The starting design is a 112-residue nanobody, and it sits on the helices and nearby strands and loops of a LysR family transcriptional regulator from Marinomonas hwangdonensis. Regulators of this family are bacterial proteins that control genes by binding DNA, and the sequence used here may be a single domain of the whole protein. Both the poses and the changes in binding come from a computational model that scores predicted interfaces; none of them is measured.

Target sequence: MNLDRFDFNQLYVFYVLYEERSLKHAAERMNLSQSAISHKLSGLRKTFNDPLFERKNRQMQPTLFSEKLVIEIEPIIKQLFSFYKKINDFRTIKSA
Starting design: EVQLVESGGGLVQAGGSLRLSCVASGISLSLDDTAWYRQPPGNERDWVATITGDSTFYADSVKGRFTVSRDNAKNTLYLQMNSLEPEDTATYYCWDELNEIWGQGTLVTVSS

Folding the sequences together gives this model.
Amino acid sequence: MNLDRFDFNQLYVFYVLYEERSLKHAAERMNLSQSAISHKLSGLRKTFNDPLFERKNRQMQPTLFSEKLVIEIEPIIKQLFSFYKKINDFRTIKSA
Amino acid sequence: EVQLVESGGGLVQAGGSLRLSCVASGISLSLDDTAWYRQPPGNERDWVATITGDSTFYADSVKGRFTVSRDNAKNTLYLQMNSLEPEDTATYYCWDELNEIWGQGTLVTVSS
Repeated sequence: MNLDRFDFNQLYVFYVLYEERSLKHAAERMNLSQSAISHKLSGLRKTFNDPLFERKNRQMQPTLFSEKLVIEIEPIIKQLFSFYKKINDFRTIKSA
Repeated sequence: EVQLVESGGGLVQAGGSLRLSCVASGISLSLDDTAWYRQPPGNERDWVATITGDSTFYADSVKGRFTVSRDNAKNTLYLQMNSLEPEDTATYYCWDELNEIWGQGTLVTVSS
């Protein structure tokens, strides 16, 4: 894996897809088109060499690999959210 | 209008080969993740193979025997099936993930 070629937005898309189990719902949540979500999922499939999700019982279901992957990605996502909160604190604070 | 049409099914002896085709219209297969599924008689539809970009993935039961490929110029998905076994008997379906559509299916019967 070459980090210079890796699209880090793909990790968050994977996480959102895991929670939503739907291209449509993931697209709505992220305010992206379904094709944008699908494209990022295609990139993830190549990176991890796994279909990650498959159609089963009329639903998008995670593979066993995806179940293991989410355990590894969750701490990374939490750290990104923590960083995002710090950005909000970068604003100049002035006393009233 | 988006449509997937499978063809190439038929009766084949165990150990034989078949090549299935899925022709798409109204979408470009090169942009979508697409897959083959199969439904054995009296059973649920099971995943067989997925193609995403240049990468392919296979169910364990077909690895080494089946090959999925795509011809972007013909907007056609293929499934090359070799060393066929009676348990491969099923209706085979093409699936486009983005549009969530199925083809009508093509029947493959493998005789012992």

Binder residues are numbered straight along the chain, not by an antibody scheme. In the starting pose, the first binding loop (CDR1) places Asp33 by the target's Ser42 and Arg45, with a hydrogen bond to the first and a salt bridge to the second. In CDR2, Thr52 hydrogen-bonds to the target's Ser42, while Phe57 lies against its Arg45, Asn49 and Asp50. CDR3 brings two acids, Glu97 paired with the target's Arg45 and Glu100 with its Arg55, plus Trp95 against Arg55 and Leu98 against Gln34. Three framework residues help: Tyr37 and Trp102 rest on the target's Arg55, and Trp47 on its Pro51. The site is thus rich in positive charge, with small polar and greasy patches between.

The first design carries F57K, which puts a charged lysine where the aromatic Phe57 covers the target's Arg45, Asn49 and Asp50. Predicted affinity falls sharply, and the starting design remains the best design so far. The model finds no pose it trusts, so the new contacts are unknown. A likely reason is that lysine brings positive charge close to the target's Arg45.

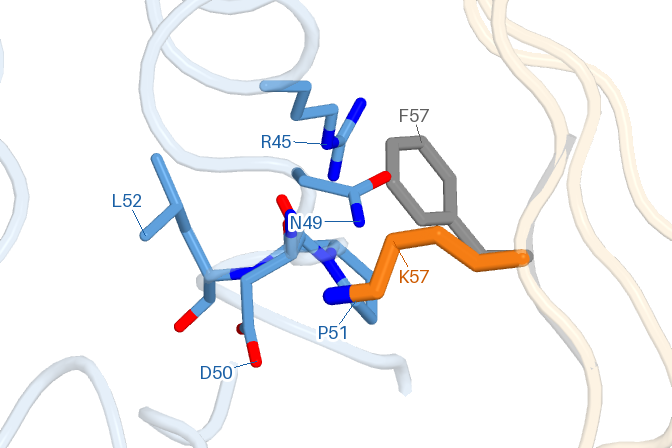
F57K, with the old side chain in gray, the new one in orange laid onto the earlier pose, and the target's Arg45, Asn49, Asp50, Pro51 and Leu52 in blue. Each close-up shows one of several predicted models, with close polar atoms joined by dashes; only those that persist from model to model count as bonds in the text.

Next comes E100D in CDR3. Glu100 forms a salt bridge with the target's Arg55, and aspartate carries the same charge on a shorter side chain. This design is predicted to bind far better, and it becomes the best design so far. Asp100 keeps the salt bridge, while Trp95 now also touches the target's Met60, and Glu97 reaches its Leu23 and Met60. The shorter acid probably fits the space better without giving up its charge.

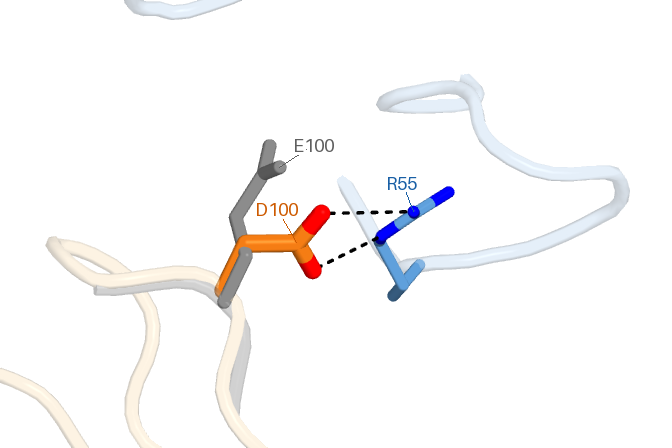
E100D beside the target's Arg55.

The replacement T52L is in CDR2, where Thr52 now leans on the target's Arg45. Leucine is larger and has no hydroxyl. The design is far inferior by the score and is not carried forward. No reliable pose comes with it, but a greasy side chain is probably a poor match for the polar, charged surface around the target's Ser42 and Arg45.

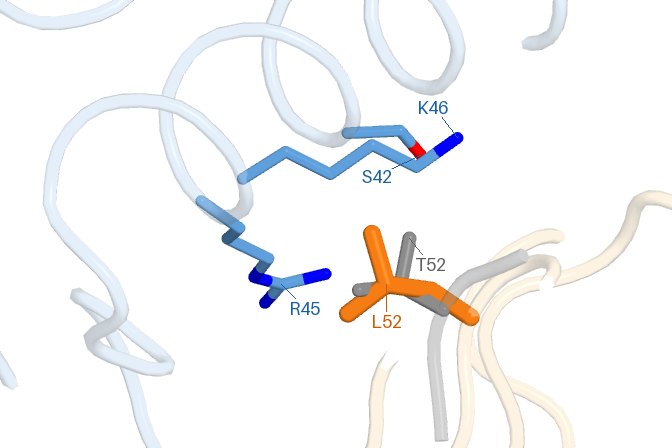
T52L near the target's Ser42, Arg45 and Lys46.

D100S returns to the CDR3 position that pairs with the target's Arg55, offering a small polar side chain without charge. Predicted binding is greatly reduced, so Asp100 stays. Ser100 holds no lasting contact with the target, and the touches of Trp95 on Met60 and of Glu97 on Leu23 and Met60 disappear as well. Losing the negative charge opposite Arg55 is the likeliest cause.

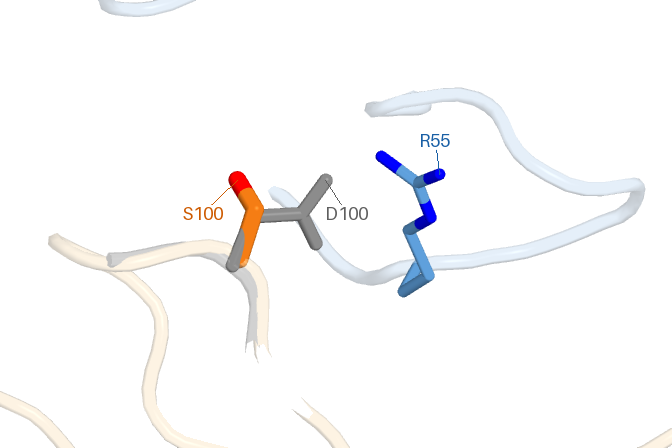
D100S beside the target's Arg55.

S55R swaps a small CDR2 residue, in only glancing contact with the target's Lys46, for a long, positively charged one. Predicted binding is essentially unchanged, and the best design so far stands. Arg55 of the binder does gain contacts: it lies against the target's Lys46 and hydrogen-bonds to that residue's backbone. The two like charges may cancel what the added contact offers.

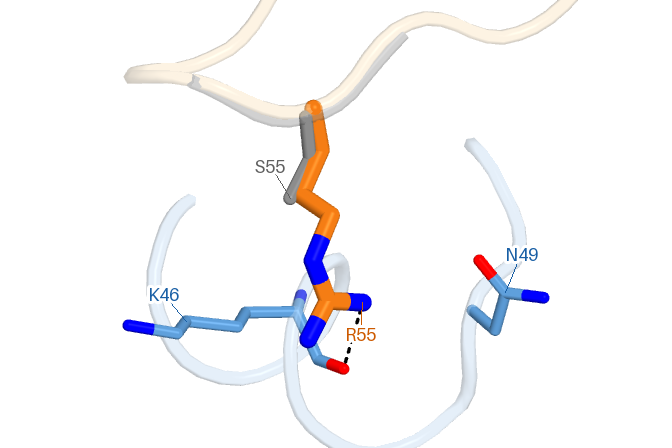
S55R near the target's Lys46 and Asn49.

One position along, T56A trims a CDR2 side chain that has no steady contact with the target. The predicted effect is close to nil, and the replacement is not kept. Ala56 makes no steady contact either, which fits a position that plays little direct part in the interface.

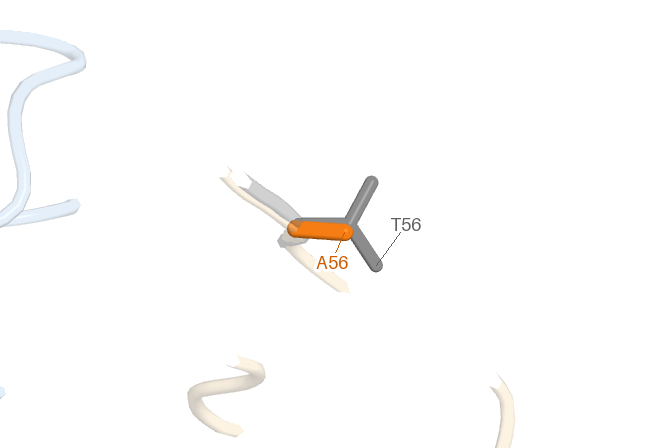
T56A in CDR2, with no target residue close enough to be drawn.

In E97L, a greasy side chain of similar size replaces Glu97, which touches the target's Leu23 and Met60 and forms a salt bridge with its Arg45. The design is predicted to bind much worse, and Glu97 is retained. The model cannot settle on a pose. Leucine could suit Leu23 and Met60, but it cannot answer the charge of Arg45, and that loss probably dominates.

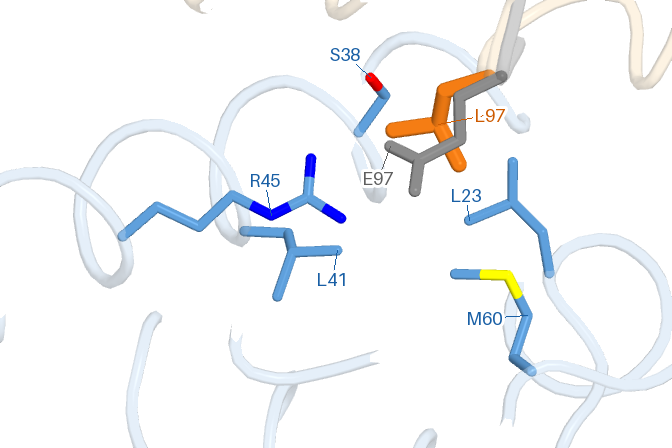
E97L among the target's Leu23, Ser38, Leu41, Arg45 and Met60.

L98F enlarges the neighbouring CDR3 residue, Leu98, which rests on the target's Gln34. By the score this design is inferior, though not by the widest margins seen so far, and leucine stays. Phe98 in fact touches more, meeting the target's Gln34, Ser35 and Ser38, with a hydrogen bond from its own backbone to Gln34. Meanwhile Trp95 and Glu97 both lose Met60, so the bulkier ring may be costing the loop contacts elsewhere.

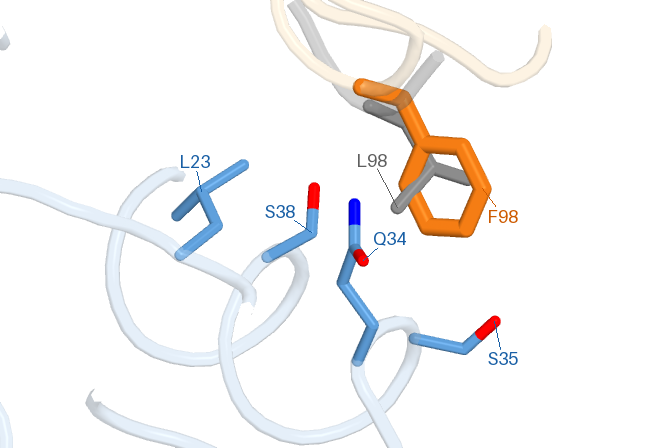
L98F near the target's Leu23, Gln34, Ser35 and Ser38.

D100L tests a greasy side chain at the position whose aspartate forms a salt bridge with the target's Arg55. Predicted affinity drops steeply, and the best design so far is unchanged. There is no dependable pose to read. As with serine here, the missing negative charge is the simplest explanation.

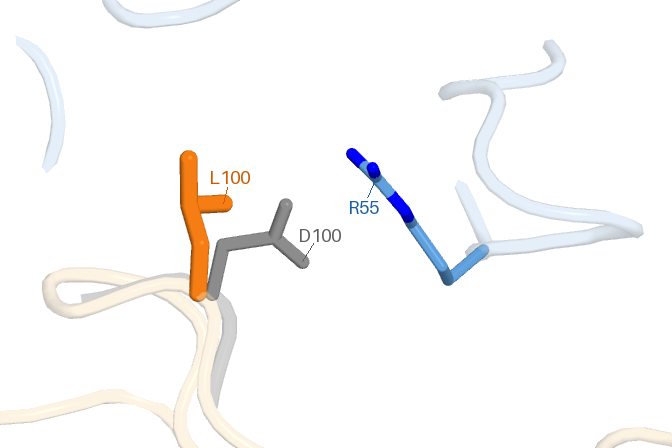
D100L beside the target's Arg55.

With T52W, the largest natural side chain takes the place of Thr52, which leans on the target's Arg45. The predicted effect is strongly negative, and threonine remains. Again the model offers no pose worth trusting. Tryptophan is probably too bulky for this spot.

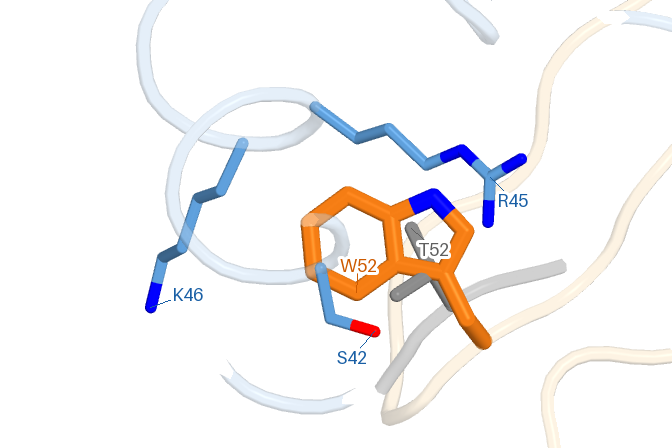
T52W near the target's Ser42, Arg45 and Lys46.

D100G removes the side chain that pairs with the target's Arg55 altogether. This design, too, is predicted to bind far worse, and it is set aside. Gly100 has no steady contact with the target, and Trp95 and Glu97 again lose their touches on Met60 and Leu23. With no side chain, there is no charge to hold Arg55.

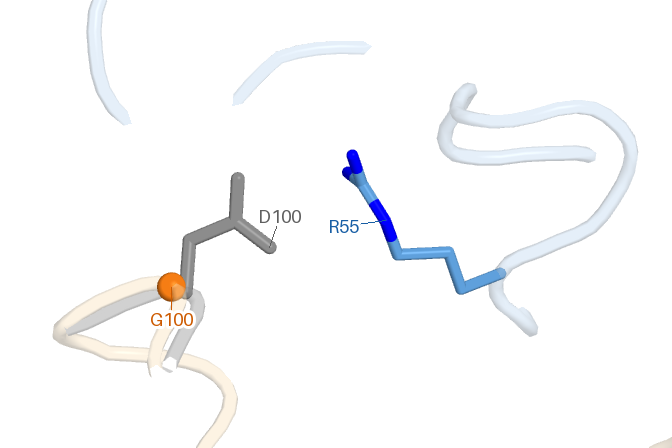
D100G beside the target's Arg55.

W95E replaces a broad aromatic side chain, which covers the target's Arg55 and Met60, with a smaller acidic one. Predicted binding is heavily reduced, and Trp95 is kept. No confident placement emerges. Glutamate might have suited Arg55, but it lacks the aromatic surface that tryptophan lays over Met60, and this seems to matter more.

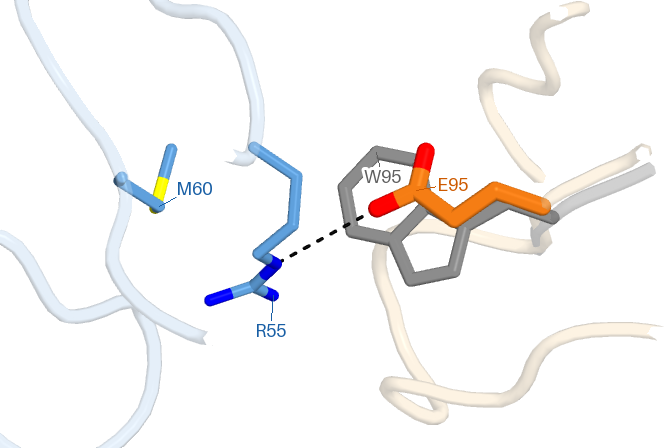
W95E near the target's Arg55 and Met60.

F57K appears again, this time on the improved background, where Phe57 touches the target's Pro51 as well as Arg45, Asn49 and Asp50. Once more predicted affinity falls a long way, and phenylalanine stays. The pose is again unreliable, and the same inference holds: lysine adds positive charge near Arg45.

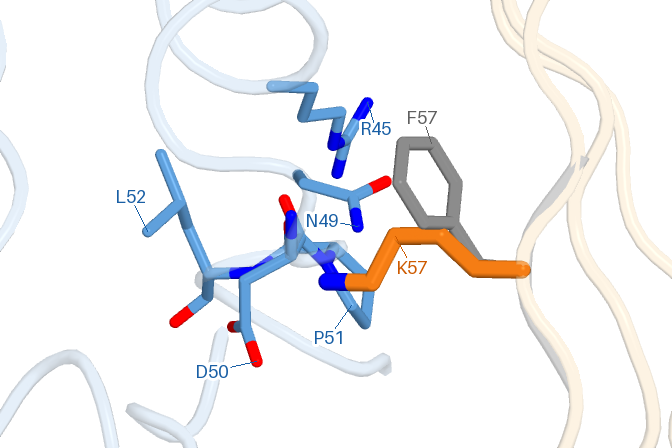
F57K on the improved background, laid onto the earlier pose, with the target's Arg45, Asn49, Asp50, Pro51 and Leu52.

E97D keeps the negative charge at position 97 but shortens the side chain that bridges to the target's Arg45 and touches its Leu23 and Met60. The design is much inferior by the score, so glutamate stays. No trustworthy pose is found. Aspartate is probably too short to serve all three neighbours from here.

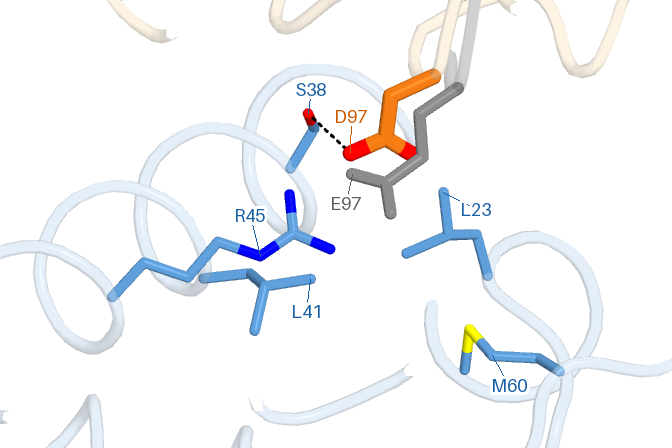
E97D among the target's Leu23, Ser38, Leu41, Arg45 and Met60.

T52S makes a small change in CDR2: serine keeps the hydroxyl of Thr52, which leans on the target's Arg45, but drops its methyl group. Predicted binding is improved, and this becomes the best design so far. The contacts do not explain the gain, since Ser52 only grazes the target's Ser42 and Arg45, and Trp47 loses a touch on Glu54. The smaller side chain may simply fit more easily.

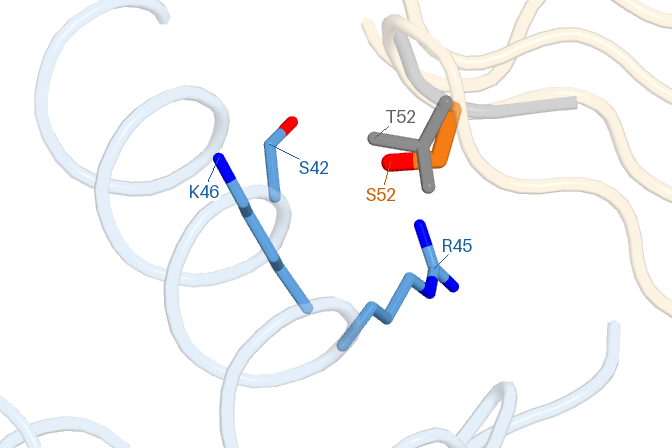
T52S near the target's Ser42, Arg45 and Lys46.

L98G strips away the side chain that rests on the target's Gln34. The design is predicted to bind worse, and Leu98 remains. Gly98 only skims Gln34, Ser35 and Ser38. Elsewhere Trp47 touches Glu54, Ser52 hydrogen-bonds to Ser42 and Trp95 meets Leu23, while Glu97 loses Met60. These gains evidently do not make up for the missing greasy side chain.

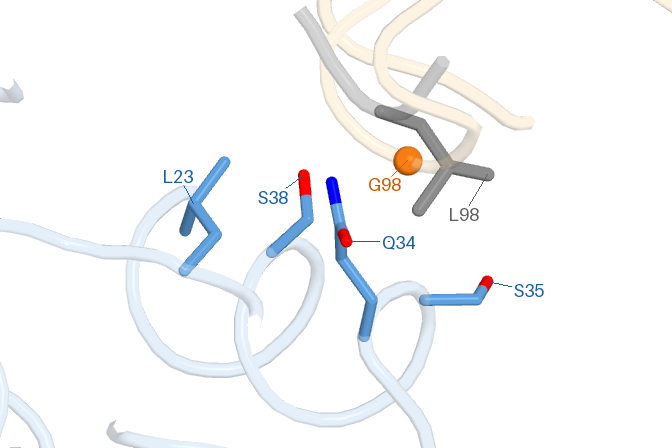
L98G near the target's Leu23, Gln34, Ser35 and Ser38.

D33N, in CDR1, exchanges an acid for its neutral, similarly sized relative. Asp33 hydrogen-bonds to the target's Ser42 and forms a salt bridge with its Arg45. Predicted binding comes out about the same, and the replacement is not carried forward. Asn33 keeps the bond to Ser42 and adds one to the backbone of Ser38, while Ser52 gains hydrogen bonds to Ser42 and Arg45. The new polar contacts may offset the lost charge pairing.

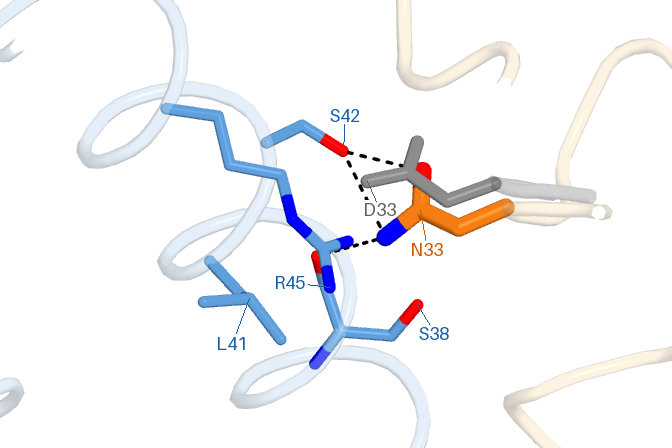
D33N near the target's Ser38, Leu41, Ser42 and Arg45.

The overall best is therefore the starting design with E100D and T52S, and it is predicted to bind far better than the start.

Final design: EVQLVESGGGLVQAGGSLRLSCVASGISLSLDDTAWYRQPPGNERDWVATISGDSTFYADSVKGRFTVSRDNAKNTLYLQMNSLEPEDTATYYCWDELNDIWGQGTLVTVSS

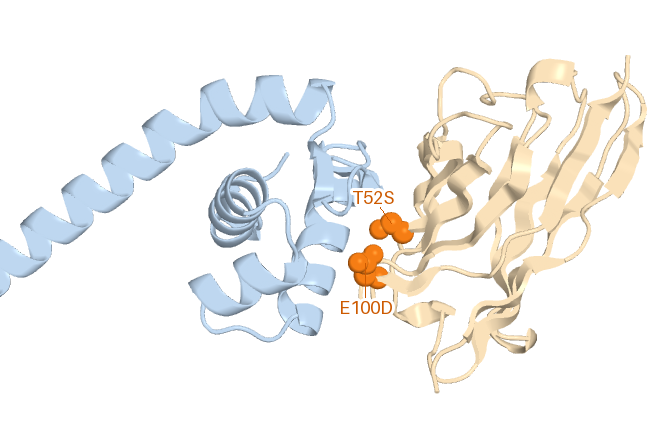
The whole final complex, with the target in pale blue, the binder in pale orange, and the side chains of Asp100 and Ser52 as orange spheres.

What this target seems to want, first of all, is negative charge set precisely against its two arginines. At position 100, facing Arg55, the predictions favor aspartate: glutamate forms the same salt bridge but ranks lower, and serine, glycine and leucine all fall far behind. At position 97, facing Arg45, they favor glutamate, since both the shorter aspartate and the uncharged leucine do badly. An acid is needed at each place, but the preferred length differs.

Around those charges the predictions favor broad or greasy side chains. Trp95 covers Arg55 and Met60, and Phe57 covers the stretch from Arg45 to Pro51; each was tested with only one charged substitute, so other aromatics remain open. Leu98 suits its place by Gln34 better than either the larger phenylalanine or bare glycine. Position 52 calls for something small with a hydroxyl, serine ahead of threonine, and not leucine or tryptophan. Position 33 accepts aspartate or asparagine, while the changes tried at 55 and 56 make little difference. Tyr37, Trp47 and Trp102 also touch the target, but no replacement tests them. What to avoid is added positive charge near Arg45 at position 57, loss of the acids at 97 and 100, and bulk at 52.